Client: The target is Enhancer of rudimentary homolog, from Peromyscus: MSHTILLVQPHQEVRRQDLRYESVNECTEDVCKMYEEHLKRMNPNSPSITYDISQLFDFIDDLADPSCLVDRADTQTYQRYNKDWIKEKIYVLLPRQAQKAGK

The starting nanobody is: QVQLQESGGGLVQPGGSLRLSCAASGRIFRYDEMSWFRQAPGKEREFVAVALWFLNKTFYADSVQGRFTVSRDDAKNTVYLQMNSLKPEDTAVYYCAIIRLIIYRGEYVYWGQGTQVTVSA

Folding the sequences together gives this model.
């Protein structure tokens, strides 16, 4: 059923969960939203959230061993990926200026 | 706040080589991208090269591919540009830049003061 399953403990206060998504992109977006919700809790009076990628990646590093299971269409099994893979997927999805390298 | 200081520019003959250095100070983040841009007289500033720490990759503008090599020394917060087989077209002010990716805003770019490179007979 689910294409992508994130195994994660989002906070010390929350039990380990398996969060289910229809795509890798949906999963990586939700990882970013977890950090954004953390920022909103820490700074509830701020009307907007911006942050650099180093802050997000440090947050991901502090999660207790997150991993992502991605459906393999050819075998009806899941391929497991670690937090470094999750960071890479976020990194490549970010919009880039036309003058930067990006081949 | 990030401050950048380039050095190593100068006058060189066509076919020659030059090595630029850029020392960065202030708050440097691990995932910041260290890059080089240049601006020739009467032209817009253009991308030259970037060194990505996280992906351990380098990328170059087509006009310098195979002649220039970018590298970084993260312990010293320093990026280098080795320029070989220099041509008169490479004459420009070369700028070091730190590119910081900001979610929902794109990029912040911190610029150095620039160093002049002149390639002429």
């Amino acid at each position: 059923m689910s294409h992508t399953i994130l195994l994660v403990q989002p906070h010390q206060e929350v039990r380990r969960q398996d969060l289910r998504y229809e795509s890798v992109n949906e999963c990586t977006e939700d990882v970013c939203k977890m950090y954004e919700e953390h920022l909103k809790r820490m700074n509830p009076n701020s009307p907007s959230i911006t942050y650099d990628i180093s802050q997000l990646f440090d947050f991901i590093d502090d999660l207790a061993d997150p991993s992502c299971l991605v459906d393999r269409a050819d075998t009806q099994t899941y391929q497991r990926y670690n937090k470094d893979w999750i960071k890479e997927k976020i990194y490549v999805l970010l919009p880039r200026q036309a003058q930067k390298a990006g081949k | 706040q990030v401050q950048l200081q380039e050095s190593g520019g100068g006058l060189v003959q066509p076919g020659g080589s030059l090595r630029l250095s850029c020392a960065a100070s202030g708050r440097i983040f691990r995932y910041d991208e260290m890059s080089w841009f240049r601006q020739a007289p009467g032209k817009e500033r253009e991308f030259v090269a970037v060194a990505l720490w996280f992906l351990n990759k380098t990328f170059y503008a087509d006009s310098v591919q195979g002649r220039f090599t970018v590298s970084r020394d993260d312990a010293k917060n320093t990026v280098y540009l080795q320029m070989n087989s220099l041509k008169p077209e490479d004459t420009a002010v070369y700028y070091c830049a730190i590119i910081r990716l900001i979610i929902y805003r794109g990029e912040y770019v911190y610029w150095g003061q620039g160093t002049q490179v002149t390639v002429s007979a």

Consultant: All the structures and binding effects discussed here are computed predictions, and none is a measurement.

Client: Numbering sequentially along each chain, what does R100Y in the binder's CDR3 do?

Consultant: Predicted affinity falls. It trades a positive charge for an aromatic ring, but neither this variant nor the starting design is placed reliably on the target, so contacts cannot explain the drop.

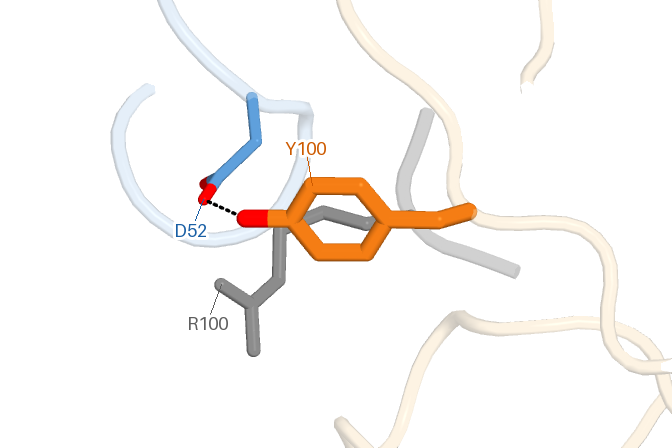
R100Y is shown near the target's Asp52, with the old side chain gray, the new one orange and target residues blue. These views use one predicted model apiece and draw its polar contacts as dashes; the text follows the consensus of the predictions, so the two can differ.

Client: What about L101M+E107L, both in CDR3?

Consultant: The pair comes out behind in the prediction. A branched hydrophobe becomes a flexible one and an acid becomes nonpolar, with the binding position still unresolved.

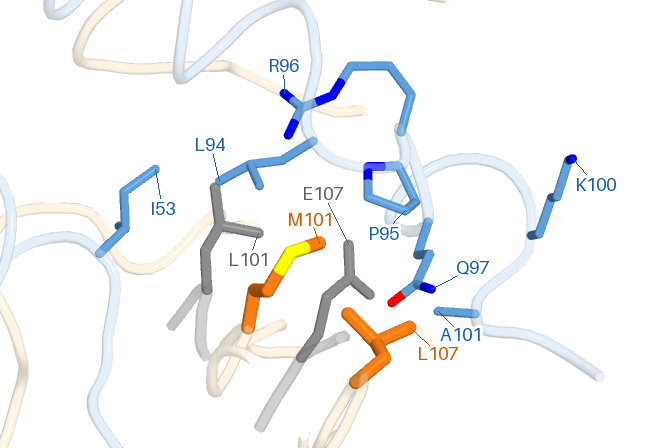
L101M+E107L is shown with target residues including Ile53, Leu94, Arg96 and Gln97.

Client: And L55Y+L101P?

Consultant: This variant is less likely to bind, by the model. It adds a ring to CDR2 and a rigid proline to CDR3, but yields no trustworthy complex to interpret.

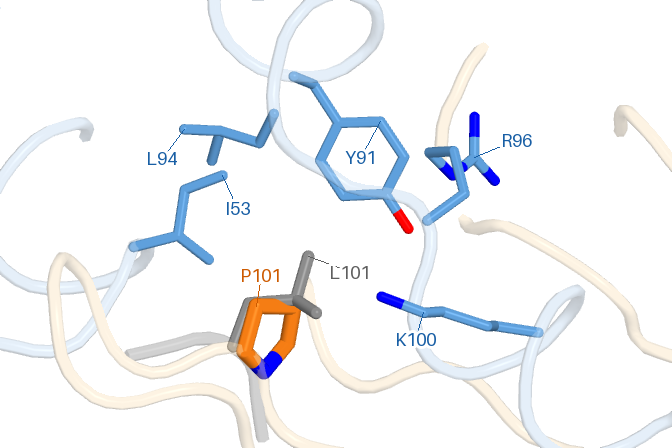
L101P is shown with the target's Ile53, Tyr91, Leu94 and Arg96.

Client: How does L101A fare alone?

Consultant: It is computed to be unfavorable. The placement remains uncertain, though the loss suggests that leucine's larger hydrophobic side chain is useful. The starting sequence stays the best design so far.

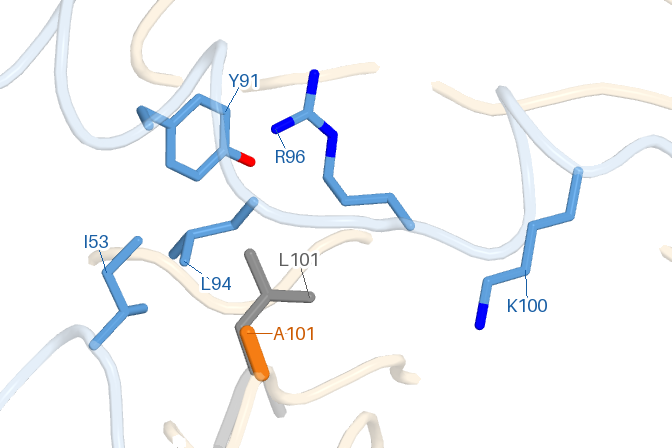
L101A appears beside target residues Ile53, Tyr91, Leu94 and Arg96.

Client: What happens with L52R+Y104R?

Consultant: Predicted affinity rises, and both replacements are carried forward. The binder now has a well-defined position. Its Arg104, in CDR3, forms salt bridges with the target's helical Glu29 and Glu36. Its Arg52, in CDR2, rests against the target's Tyr91 and Arg96, despite sharing the latter's charge. Matching the acidic patch plausibly helps, but neither replacement is tested alone.

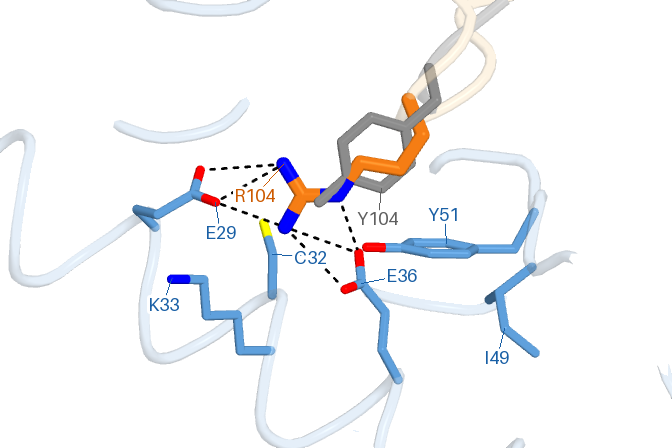
Y104R is shown with target residues including Glu29, Lys33 and Glu36.

Client: Building on that, F29S+R105S?

Consultant: These are predicted to strengthen binding greatly, and both join the best design so far. In CDR1, Phe29 lies against the target's Asp52, whereas Ser29 only grazes its Ser54. In CDR3, Arg105 touches the target's Thr50, whereas Ser105 has no consistent partner. Losing contacts does not explain a gain, though smaller side chains may let the loops settle better.

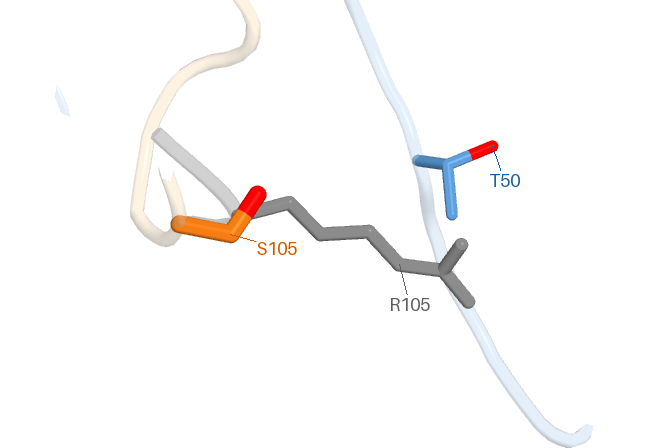
R105S is shown beside the target's Thr50.

Client: What does R100P+L101V do?

Consultant: Predicted affinity falls sharply, and the model can no longer place the binder reliably. Before the change, binder Arg100 lies against the target's Asp52. Binder Leu101 makes a backbone-to-backbone hydrogen bond with the target's Ile53 and nestles among Ile53, Tyr91, Leu94 and Arg96. Proline may distort this stretch, and valine may be too short for the largely hydrophobic site.

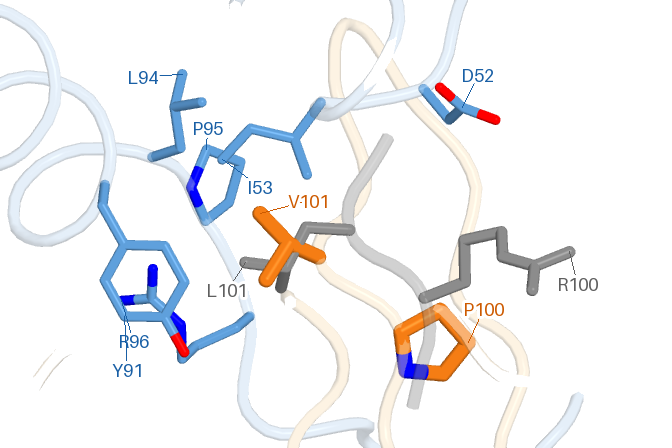
R100P+L101V is shown with the target's Asp52, Ile53, Tyr91 and Leu94.

Client: And S105P?

Consultant: It comes out far behind in the prediction. Serine has no regular contact to lose and proline merely brushes the target's Thr50, so contacts say little. Proline restricts the backbone and removes its amide hydrogen, which may upset the shape of CDR3.

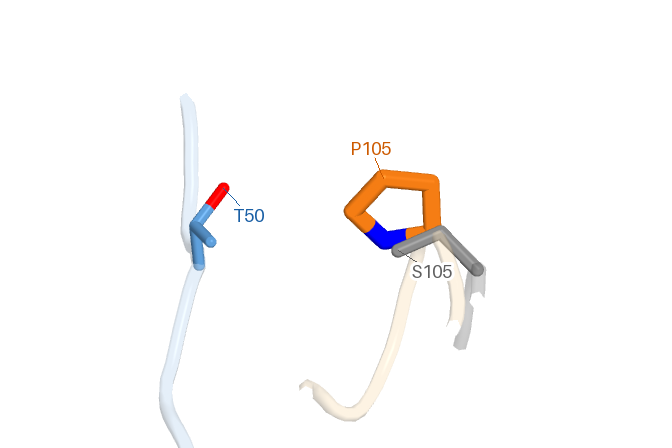
S105P appears next to the target's Thr50.

Client: How about R52D+L101Y?

Consultant: The combination is predicted to weaken binding. Binder Asp52 turns a like-charge pairing with the target's Arg96 into a salt bridge and hydrogen-bonds to its Tyr91, but gives up arginine's bond to Gln99. Binder Tyr101 loses the backbone bond to Ile53 and the contacts with Tyr91 and Leu94, bonding instead to the backbone of Gln97. The binder's Glu33 also shifts from Tyr91 to Gln97. I infer that the rearrangement costs more than the salt bridge returns.

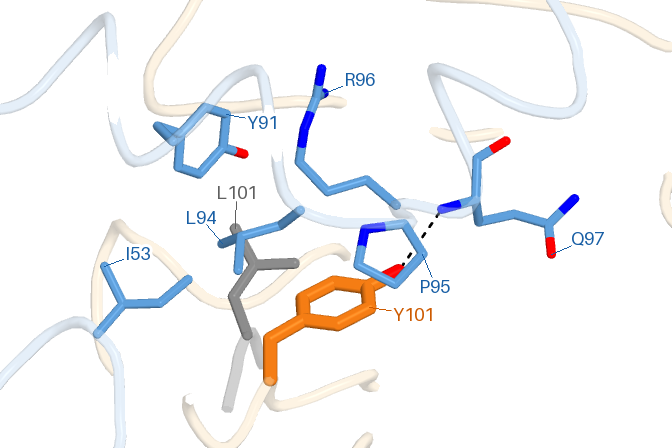
L101Y is shown with target residues including Ile53, Tyr91, Arg96 and Gln97.

Client: What about R104L+E107R?

Consultant: This variant is far less likely to bind, by the model, and has no dependable placement. Leucine cannot make Arg104's salt bridges with the target's Glu29 and Glu36. Binder Glu107 normally lies along the target's Arg96, Gln97 and Ala98, hydrogen-bonding to the backbone of the latter two. An arginine there could be repelled by Arg96. Either change may be responsible.

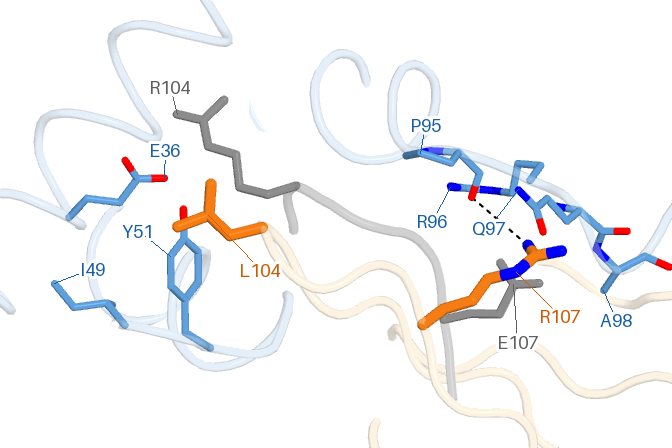
R104L+E107R is shown with target residues including Glu36, Arg96, Gln97 and Ala98.

Client: And F54Q+E107T?

Consultant: It is computed to be strongly unfavorable. In CDR2, Phe54 sits against the target's Phe57, Lys87, Glu88 and Tyr91, while glutamine keeps only Tyr91. Binder Thr107 holds none of glutamate's contacts, and the binder's Glu33 and Val50 lose the target's Gln99. Glutamine probably lacks the broad nonpolar face for one site, and threonine the reach and charge for the other.

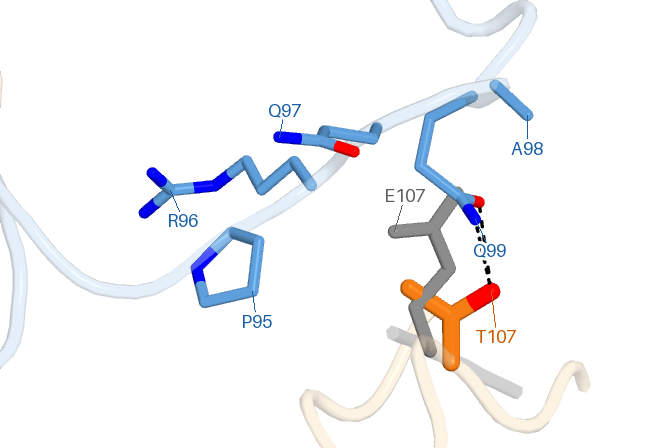
E107T is shown with target residues including Arg96, Gln97, Ala98 and Gln99.

Client: What does L101M+E107W give?

Consultant: A large fall in predicted affinity. Binder Met101 keeps the backbone bond and the contacts with the target's Ile53 and Leu94, but loses Tyr91 and Arg96. Binder Trp107 lies against those two and makes a backbone bond with Gln99, yet forfeits glutamate's bonds to Gln97 and Ala98. The binder's Ile103 also leaves the target's Leu56. The new ring apparently does not make up for these losses.

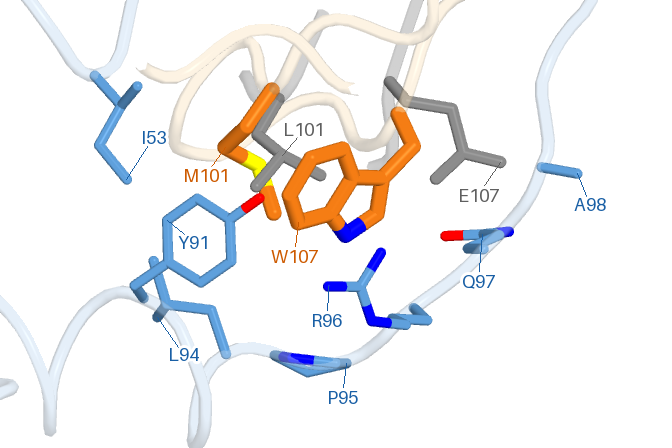
L101M+E107W is shown with target residues including Ile53, Tyr91, Leu94 and Arg96.

Client: How does R52F+E107R compare?

Consultant: It lands far behind in the prediction. Binder Phe52 only skims the target's Tyr91, losing arginine's contacts with Arg96 and Gln99, and binder Arg107 finds no lasting partner. In CDR1, Glu33 loses its hydrogen bond to Tyr91 and salt bridge with Arg96. The polar network around the target's Arg96 seems to come apart.

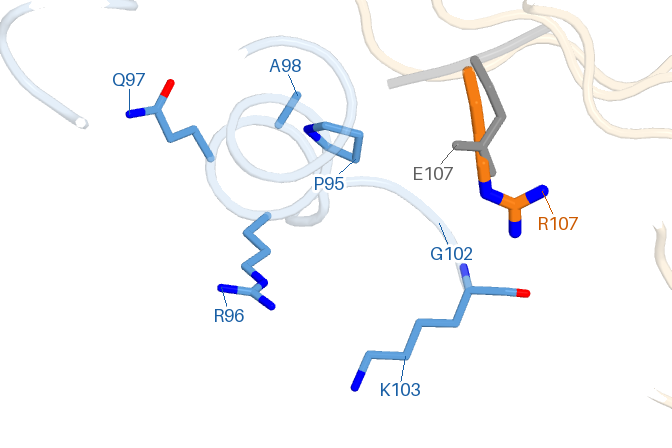
E107R is shown with target residues including Pro95, Arg96, Gln97 and Ala98.

Client: What about F54Y alone?

Consultant: Predicted affinity is about unchanged, so Phe54 stays. Tyrosine keeps the contacts with the target's Phe57, Glu88 and Tyr91, though not Lys87. Binder Leu55 loses the target's Val92, and binder Tyr31 loses a backbone hydrogen bond to Tyr91. The ring appears to do the work, with no net benefit from the hydroxyl.

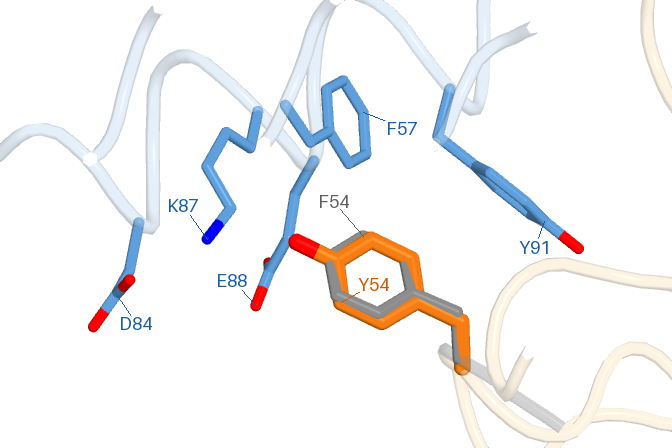
F54Y is shown with the target's Phe57, Lys87, Glu88 and Tyr91.

Client: And E33Q+R104A?

Consultant: The pair is predicted to weaken binding severely, leaving the binder's position unresolved. Binder Glu33 hydrogen-bonds to the target's Tyr91 and Gln99 and forms a salt bridge with Arg96, which neutral glutamine cannot do. Alanine likewise removes Arg104's bridges to Glu29 and Glu36. Charge pairing probably matters, but the two losses cannot be separated.

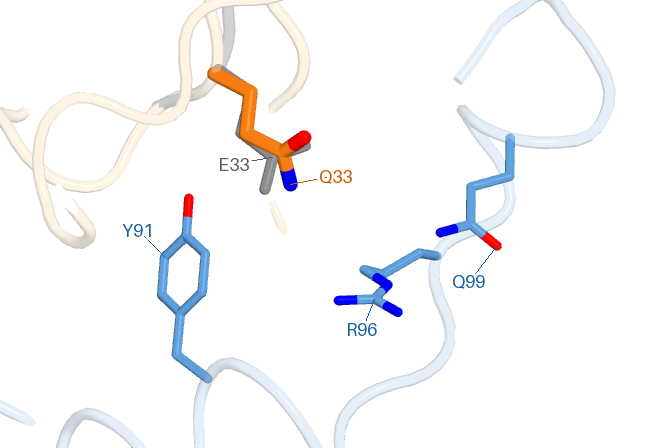
E33Q is shown with the target's Tyr91, Arg96 and Gln99.

Client: What does G106T do?

Consultant: It is computed to be favorable and joins the best design so far. In CDR3, Gly106 hardly reaches the target's Pro95, while threonine rests against its Gln97. The small branched side chain probably adds contact surface and may steady the loop. Binder Tyr31 loses its backbone bond to Tyr91, so that bond looks dispensable.

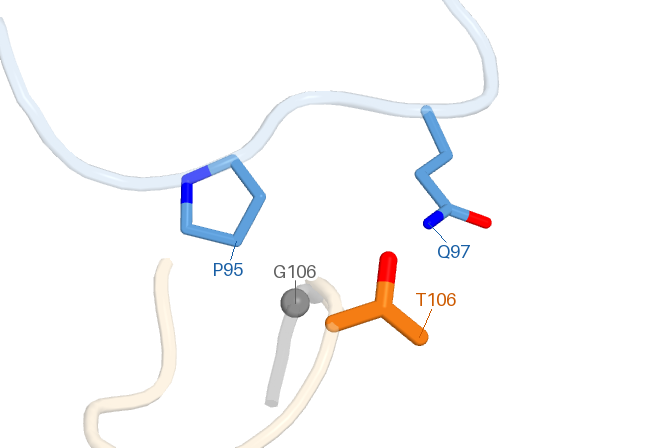
G106T is shown with the target's Pro95 and Gln97.

Client: With that in place, V50I+S105Y?

Consultant: Predicted affinity drops steeply. Val50, in CDR2, sits against the target's Gln99, but the larger isoleucine makes only glancing contact, and the binder's Glu33 and Ile99 lose Gln99 too. Binder Tyr105, like serine, only brushes the target's Thr50. Extra bulk may displace Gln99 at one site while gaining nothing at the other.

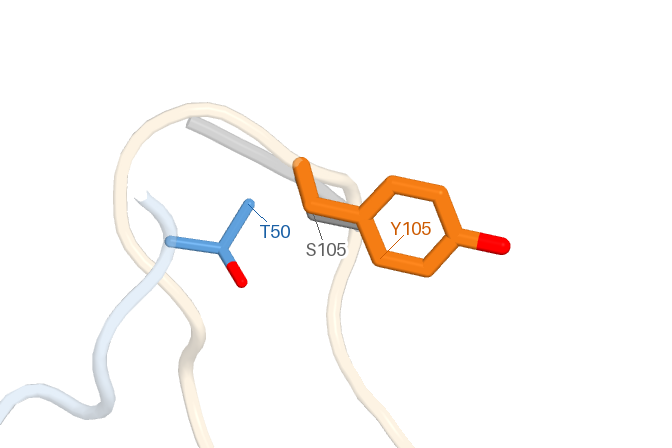
S105Y appears beside the target's Thr50.

Client: And L101W?

Consultant: By the model, this variant is much less likely to bind. Tryptophan keeps leucine's backbone bond and all its target neighbors, and binder Tyr31 regains its bond to Tyr91. However, the binder's Glu33, Val50 and Arg52 lose close contact with the target's Arg96, Gln99 and Tyr91, respectively. The large ring may wedge those neighbors apart.

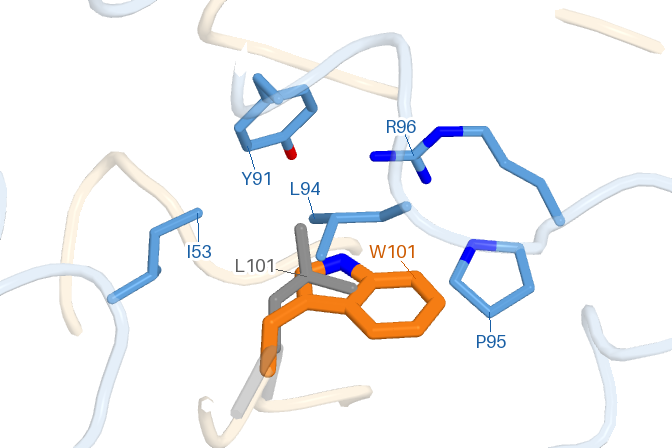
L101W is shown with target residues including Ile53, Tyr91, Leu94 and Arg96.

Client: Which design is best overall?

Consultant: The one carrying F29S+L52R+Y104R+R105S+G106T, which comes out far ahead of the start in the prediction and has a confidently modelled interface. Its sequence is: QVQLQESGGGLVQPGGSLRLSCAASGRISRYDEMSWFRQAPGKEREFVAVARWFLNKTFYADSVQGRFTVSRDDAKNTVYLQMNSLKPEDTAVYYCAIIRLIIRSTEYVYWGQGTQVTVSA

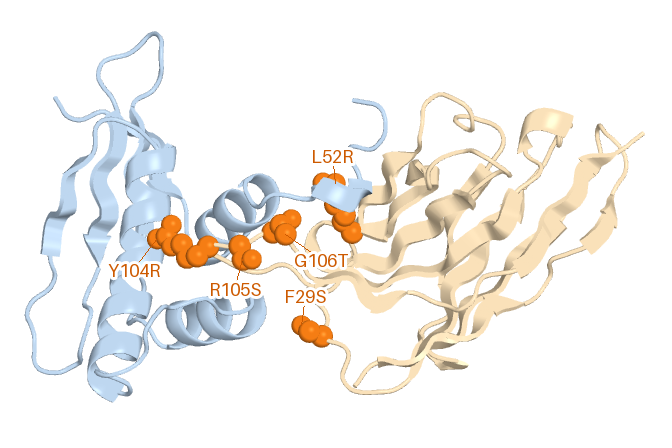
The whole complex is shown with the target pale blue, the binder pale orange and side chains that differ from the start as orange spheres.

Client: So what does this target want from a binder?

Consultant: The predictions favor a CDR3 that pairs backbones with the target, through binder Leu101 to Ile53 and binder Ile103 to Tyr51, while those side chains cover a hydrophobic patch including Ile53, Leu56, Tyr91 and Leu94. Leucine suits position 101, where both alanine and tryptophan fall behind. At binder position 54, either phenylalanine or tyrosine suits the target's Phe57 and Tyr91.

Around that core, they favor arginine at binder position 104, facing the target's Glu29 and Glu36, and glutamates at 33 and 107, engaging its Arg96 to Gln99 stretch. Binder Arg52 and Val50 support the contact with Gln99. Much of this evidence comes from paired replacements, so individual contributions are uncertain.

Small side chains are favored at binder positions 29 and 105, and threonine over glycine at 106. The predictions argue against proline at the CDR3 positions tried, extra bulk at 101, and removing the charges that complement the target.